# Side-chain swaps in a minibinder against Kribbella RaiA

A glycine lies on a helix of the target, the ribosome-associated translation inhibitor RaiA from Kribbella, leaving a low spot among tyrosine, lysine and glutamine side chains. Helices 2 and 3 of an 86-residue minibinder faced this surface.

Target sequence: MNTPVQLTVRGQVPEPDAKYAAGKVTQALNRLSTRVQHVHVVVSLGTNPANERPAAVEVEVVLDGSPLHVHATAATPAEAVDEAADRLRRQLSDVHDRSRSQRRIGAPRITVPVESEEDGDD

Starting binder: SIAELIDELARLGIEEFREELKEFAEAKDDPEEQERKFEELLEKRKAEAAKESGLSRKEERRMFLRAAERHFYYLLYEVMQELAQQ

Predicted structure:
Amino acid sequence: MNTPVQLTVRGQVPEPDAKYAAGKVTQALNRLSTRVQHVHVVVSLGTNPANERPAAVEVEVVLDGSPLHVHATAATPAEAVDEAADRLRRQLSDVHDRSRSQRRIGAPRITVPVESEEDGDD
Amino acid sequence: SIAELIDELARLGIEEFREELKEFAEAKDDPEEQERKFEELLEKRKAEAAKESGLSRKEERRMFLRAAERHFYYLLYEVMQELAQQ
Repeated sequence: MNTPVQLTVRGQVPEPDAKYAAGKVTQALNRLSTRVQHVHVVVSLGTNPANERPAAVEVEVVLDGSPLHVHATAATPAEAVDEAADRLRRQLSDVHDRSRSQRRIGAPRITVPVESEEDGDD
Repeated sequence: SIAELIDELARLGIEEFREELKEFAEAKDDPEEQERKFEELLEKRKAEAAKESGLSRKEERRMFLRAAERHFYYLLYEVMQELAQQ
């Protein structure tokens, strides 16, 4: 993938876990690499002891000029990366399916003309 | 710590196939086929590195495999960045 992955680390995230996040996102986008304009991965680890899921990963991708975003939290950074990657792959599939469905569903469906101008009670 | 030692063993074991990853990344395969081959390579090399690690305890091998996967993706990122700079 020729588009550089921006990686932001917040908190004491082990460097291997941060690089793991970048690698997982890079691999997930590999099939679409020429259509990606921007990739930003944020890996964070909070210190609040009351937080059961202190690790978070956010991924922002601009694909074909359209933004998409995934977010995941977990007990550890590596687990948050795994979940974020899973969500990213699903969202990429959903975007693809919607585009294909729009072409099939959006093919010239005749919008019902405004002929229901009567105040139909039924 | 034992976790740190296992992590370093996994890193070294995965590093052994940097050249295979580079050759793989340079191939002009179809992206879907490339993804499939990538996953096959990952599982095969993790298993080989685990066997060569000398780790006999089941828990230690499990820790190794998790670490090896993380280092594999880290290595992939490095290789892809190196190739993009060429």

All structures and effects here came from computational prediction, and none was measured. Each mutant was compared with the parent sequence, meaning the best design up to that point.

## 1. L76Y

Compared with the parent sequence, the binder carrying L76Y showed a gain in predicted affinity. On binder helix 3, leucine had rested against target Q27. Tyrosine kept that contact and also reached T26, so the larger ring probably covered more of the target helix. The swap was carried forward.

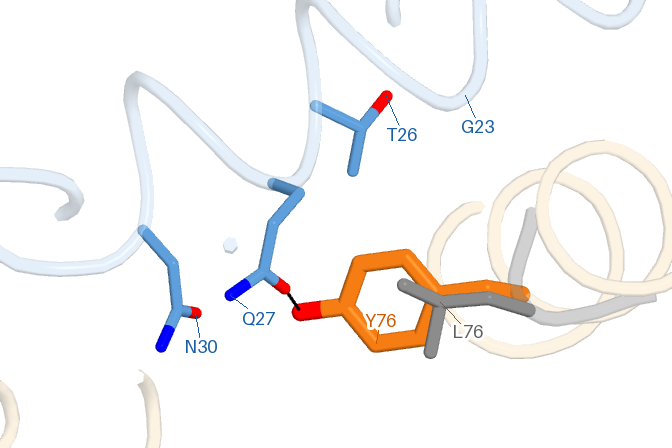
L76Y beside target G23, T26, Q27 and N30, with the old side chain gray, the new one orange and target residues blue. Throughout, dashed lines are the polar contacts of just the one model drawn; the discussion ignores those that don't recur across predictions.

## 2. F38S

With F38S, the target was expected to be held more weakly. The phenylalanine on binder helix 2 had lain against target Q27, which the small, polar serine only grazed, suggesting a loss of useful packing. Binder A84 also lost contact with target N2. F38 stayed.

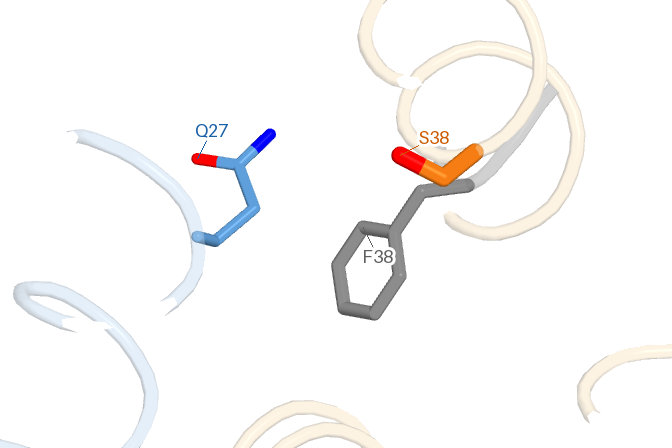
F38S beside target Q27.

## 3. A84M

Once A84M was made, the modelled interaction remained as strong as before. Near the end of binder helix 3, alanine had touched target N2, whereas methionine spread across M1, N2, T3 and P4. Extra contact with this possibly flexible terminus brought no advantage, and A84 was retained.

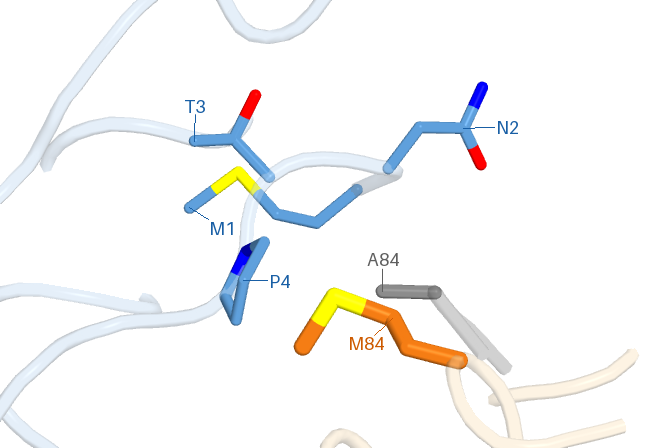
A84M with target M1, N2, T3 and P4.

## 4. Y73R

For the Y73R mutant, binding was expected to be far weaker than the parent sequence's. The tyrosine on binder helix 3 had covered the target's glycine, G23, along with Y20, K24 and Q27. With arginine, the binder could not be placed reliably. A flexible, charged side chain was plausibly a poor substitute for the ring, and the swap was dropped.

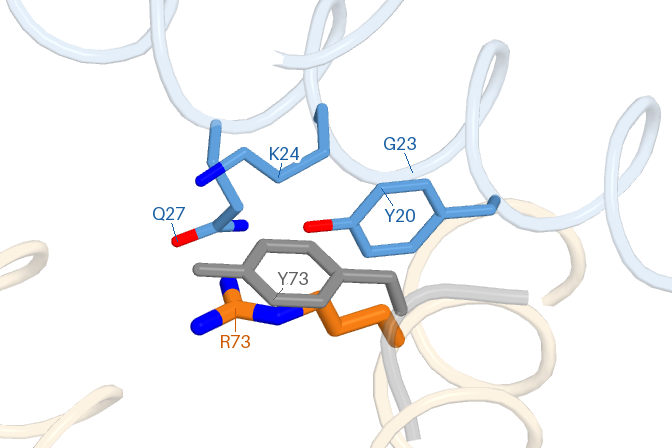
Y73R with target Y20, G23, K24 and Q27.

## 5. Y73Q

Y73Q greatly weakened predicted binding. Where tyrosine had nestled between target Y20 and Q27, glutamine gave no dependable arrangement. Since glutamine is neutral but polar, positive charge alone seemed insufficient to explain this position's sensitivity. The binder kept Y73.

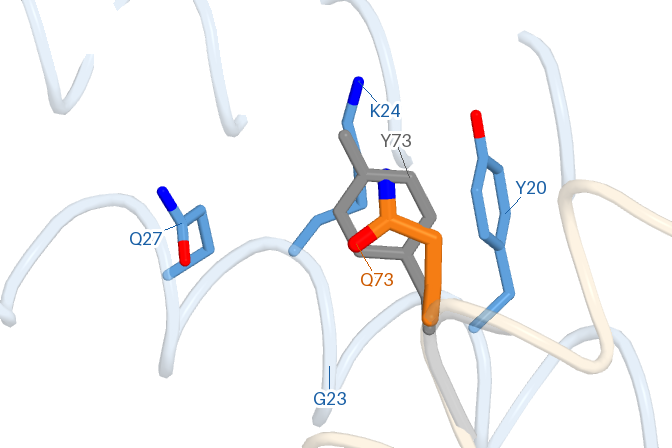
The Y73Q mutant laid onto the parent sequence's pose, with target Y20, G23, K24 and Q27.

## 6. Y73L

Looked at Y73L next, and the predicted call was no real change in binding. Like tyrosine, leucine contacted target Y20, G23, K24 and Q27, suggesting that hydrophobic bulk could serve without a ring or hydroxyl. Among other shifts, binder E39 gained a hydrogen bond to target Q27, while binder Y76 lost contact with that residue. The parent sequence stood.

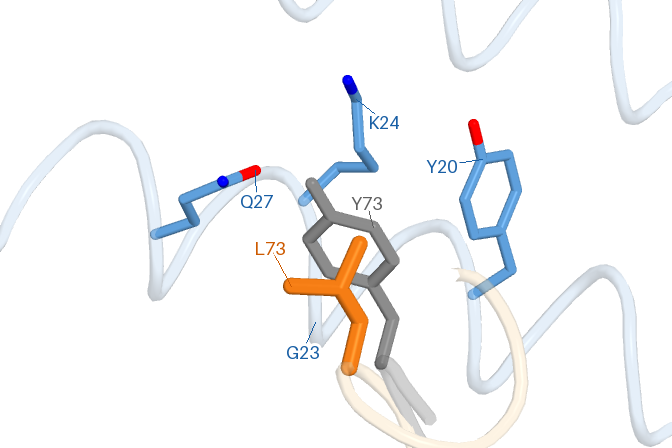
Y73L among target Y20, G23, K24 and Q27.

## 7. Q81M

Relative to the parent sequence, the binder carrying Q81M showed essentially unchanged predicted affinity. Glutamine on binder helix 3 had touched target P4 and hydrogen-bonded to the backbone of V5. Methionine kept only the P4 contact, so the bond apparently offered little net benefit. The swap was not kept.

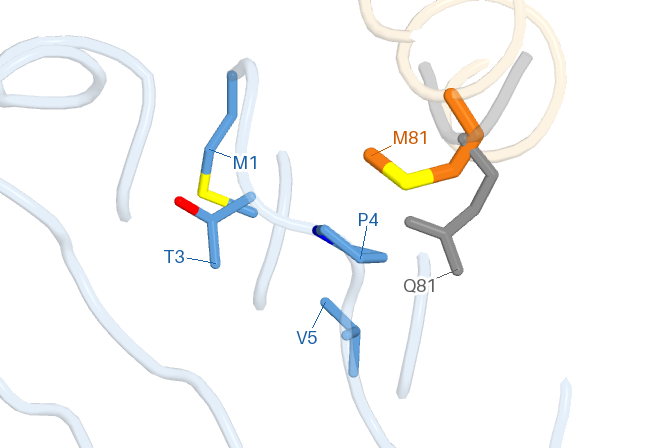
Q81M near target M1, T3, P4 and V5.

## 8. Q34Y

With Q34Y in place, the target was predicted to be held about as tightly. This position on binder helix 2 traded a hydrogen bond to target N30 for packing against it, and binder E78 gained a salt bridge to target K19. The changes may have balanced out, and Q34 remained.

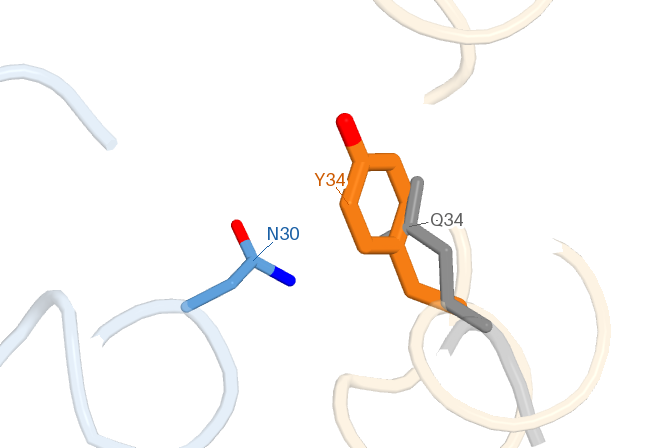
Q34Y beside target N30.

## 9. Y73G

Once Y73G was made, the computed interaction was severely undermined, and no trustworthy complex emerged. Glycine left the binder without a side chain to cover target G23 and its neighbours, and it may also have loosened binder helix 3. The mutant was set aside.

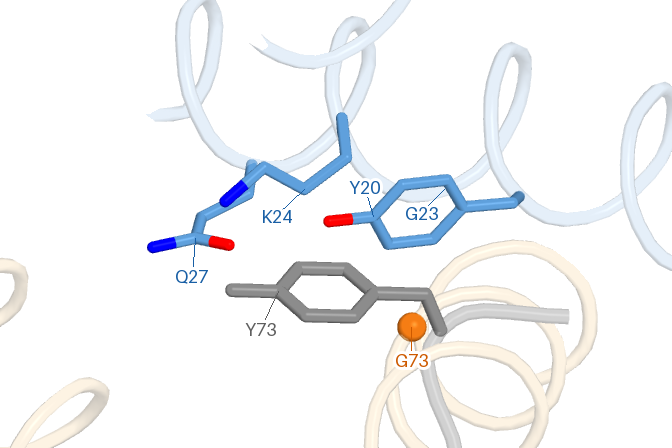
Y73G with target Y20, G23, K24 and Q27.

## 10. Y77A

For Y77A, expected binding was weaker than the parent sequence's. Tyrosine on binder helix 3 had pressed against target V5 and A22, while alanine only skimmed A22 and G23. Salt bridges also shifted, including loss of the one between binder R70 and target D17. The ring probably filled space beside the target helix, and it was retained.

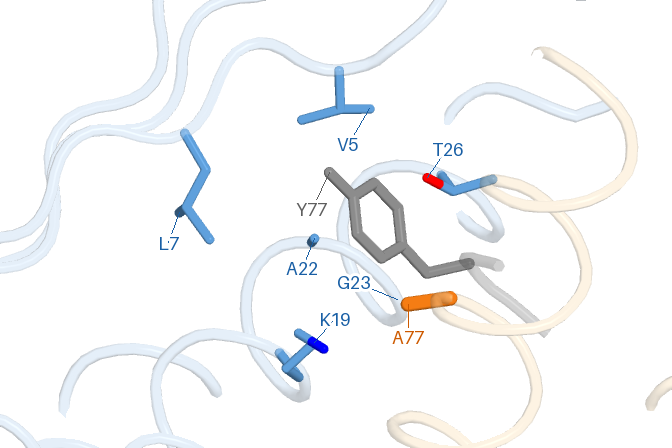
Y77A with target V5, L7, K19, A22, G23 and T26.

## 11. F38R

F38R sharply weakened modelled binding. Phenylalanine had leaned on target Q27, but the arginine mutant's placement was too uncertain to read contacts from. Taken with serine, this suggested that binder position 38 needed nonpolar surface, which length alone could not replace. F38 stayed.

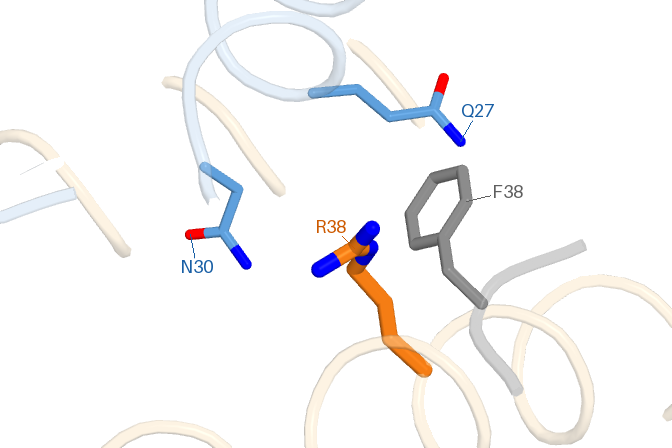
F38R near target Q27 and N30.

## 12. M80V

Looked at M80V, for which the prediction was little effect on binding. Methionine on binder helix 3 had reached target M1 and T26, and the shorter valine met only T26. Contact with the target's first residue thus seemed dispensable. The parent sequence was unchanged.

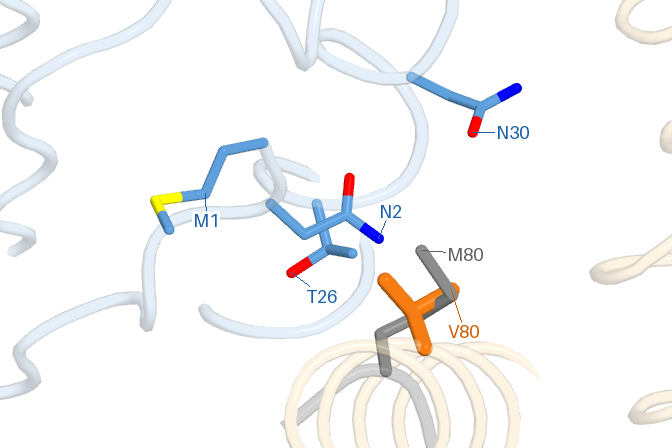
M80V with target M1, N2, T26 and N30.

## 13. Q34M

The binder carrying Q34M roughly matched the parent sequence in predicted affinity. Methionine gave up the hydrogen bond to target N30 and found no lasting contact of its own. Binder Y76 picked up a hydrogen bond to N30, perhaps compensating. The swap was not adopted.

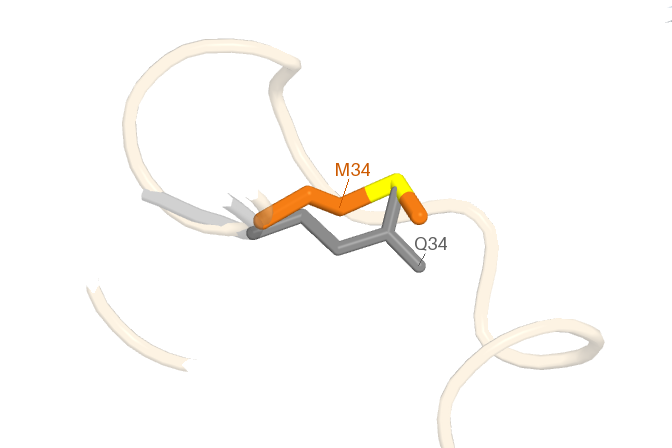
Q34M, with the old binder laid onto the new pose and no target residue close enough to draw.

## 14. Y73E

With Y73E, the target was expected to be held far more weakly. Tyrosine's seat over target G23 gave way to an unresolved binding mode. Although target K24 offered a possible charge partner, burying a carboxylate there was probably too costly. The binder kept Y73.

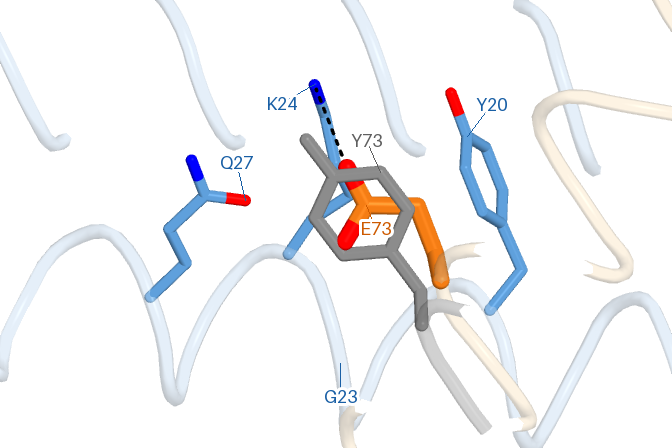
Y73E with target Y20, G23, K24 and Q27.

## 15. Y74A

Once Y74A was made, the predicted interaction was greatly strengthened. On binder helix 3, both tyrosine and alanine touched target K19, so that contact did not explain the gain. Nearby, binder H71 now met target P16, and binder E78 formed a salt bridge with target K19. Removing the ring may have let the helices settle together. Y74A joined L76Y in the parent sequence.

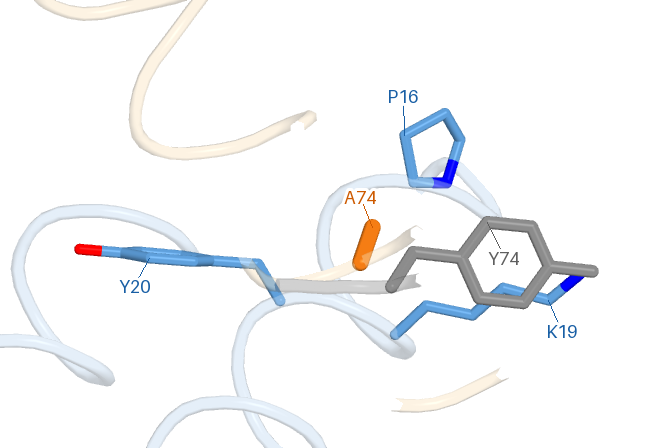
Y74A beside target P16, K19 and Y20.

## 16. E78D

For the E78D mutant, binding was expected to be on par with the parent sequence's. Either acid on binder helix 3 lay against target K19 and formed a salt bridge with it, the flexible lysine presumably accommodating the shorter reach. E78 was left in place.

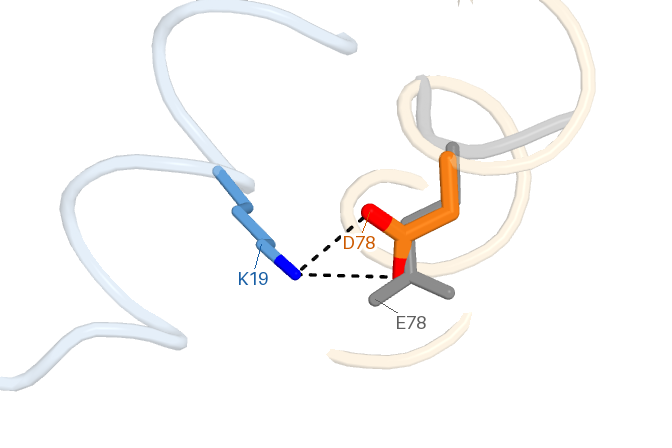
E78D beside target K19.

## 17. P31E

P31E had no appreciable effect on computed binding. Like proline, glutamate on binder helix 2 rested against target R31, forming no salt bridge despite the opposite charges. Binder Q34 lost its hydrogen bond to target N30, and binder Q81 its contact with target P4. The swap was passed over.

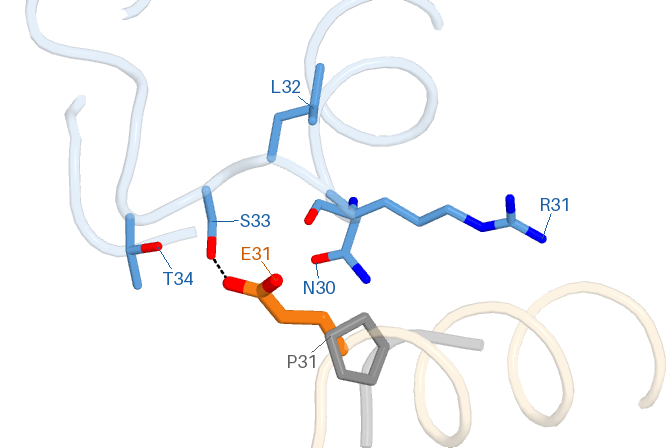
P31E near target N30, R31, L32, S33 and T34.

## 18. E35D

Looked at E35D, and the predicted call was enhanced binding. Glutamate on binder helix 2 had formed salt bridges with target R31 and R89. Aspartate gave up R89, but kept the R31 bridge, lay against that arginine and hydrogen-bonded to target Q27 and N30. Binder Q81 lost contact with target P4. The shorter acid seemed to fit this polar cluster better, and the swap was kept.

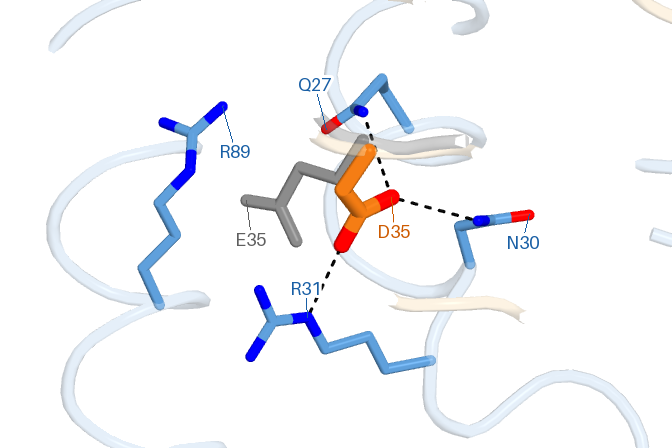
E35D with target Q27, N30, R31 and R89.

## What the target wants from a binder

The best design overall was E35D/Y74A/L76Y, with a confidently modelled interface and predicted binding far stronger than the starting binder's.

Final sequence: SIAELIDELARLGIEEFREELKEFAEAKDDPEEQDRKFEELLEKRKAEAAKESGLSRKEERRMFLRAAERHFYALYYEVMQELAQQ

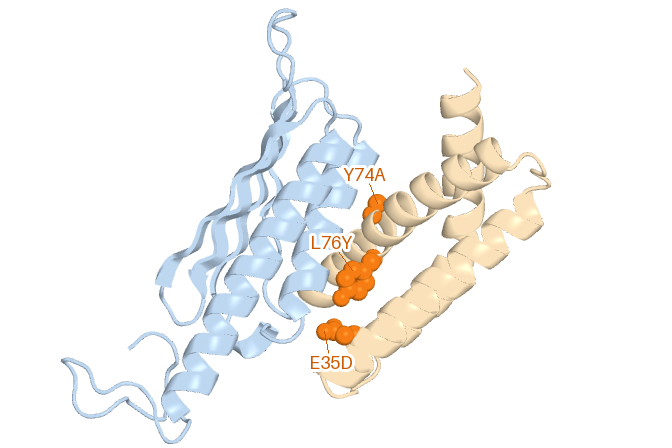
The final complex, with the target pale blue, the binder pale orange and side chains that differ from the start as orange spheres.

The predictions favor bulky, largely nonpolar side chains along the target helix. Binder position 73 needs tyrosine or leucine, among those tried, over target G23. Around it, the preferred binder residues are phenylalanine at 38 against target Q27, tyrosine at 76 across target T26 and Q27, and tyrosine at 77 toward target V5, L7, K19 and A22.

Smaller residues are favored elsewhere: alanine at binder position 74, facing target K19, and aspartate at 35, among target Q27, N30 and R31. Binder positions 31, 34, 78, 80, 81 and 84 tolerated the swaps tried without benefiting. The predictions argue against charged residues, glutamine or glycine at binder position 73, serine or arginine at 38, trimming 77 to alanine, and a bulky tyrosine at 74.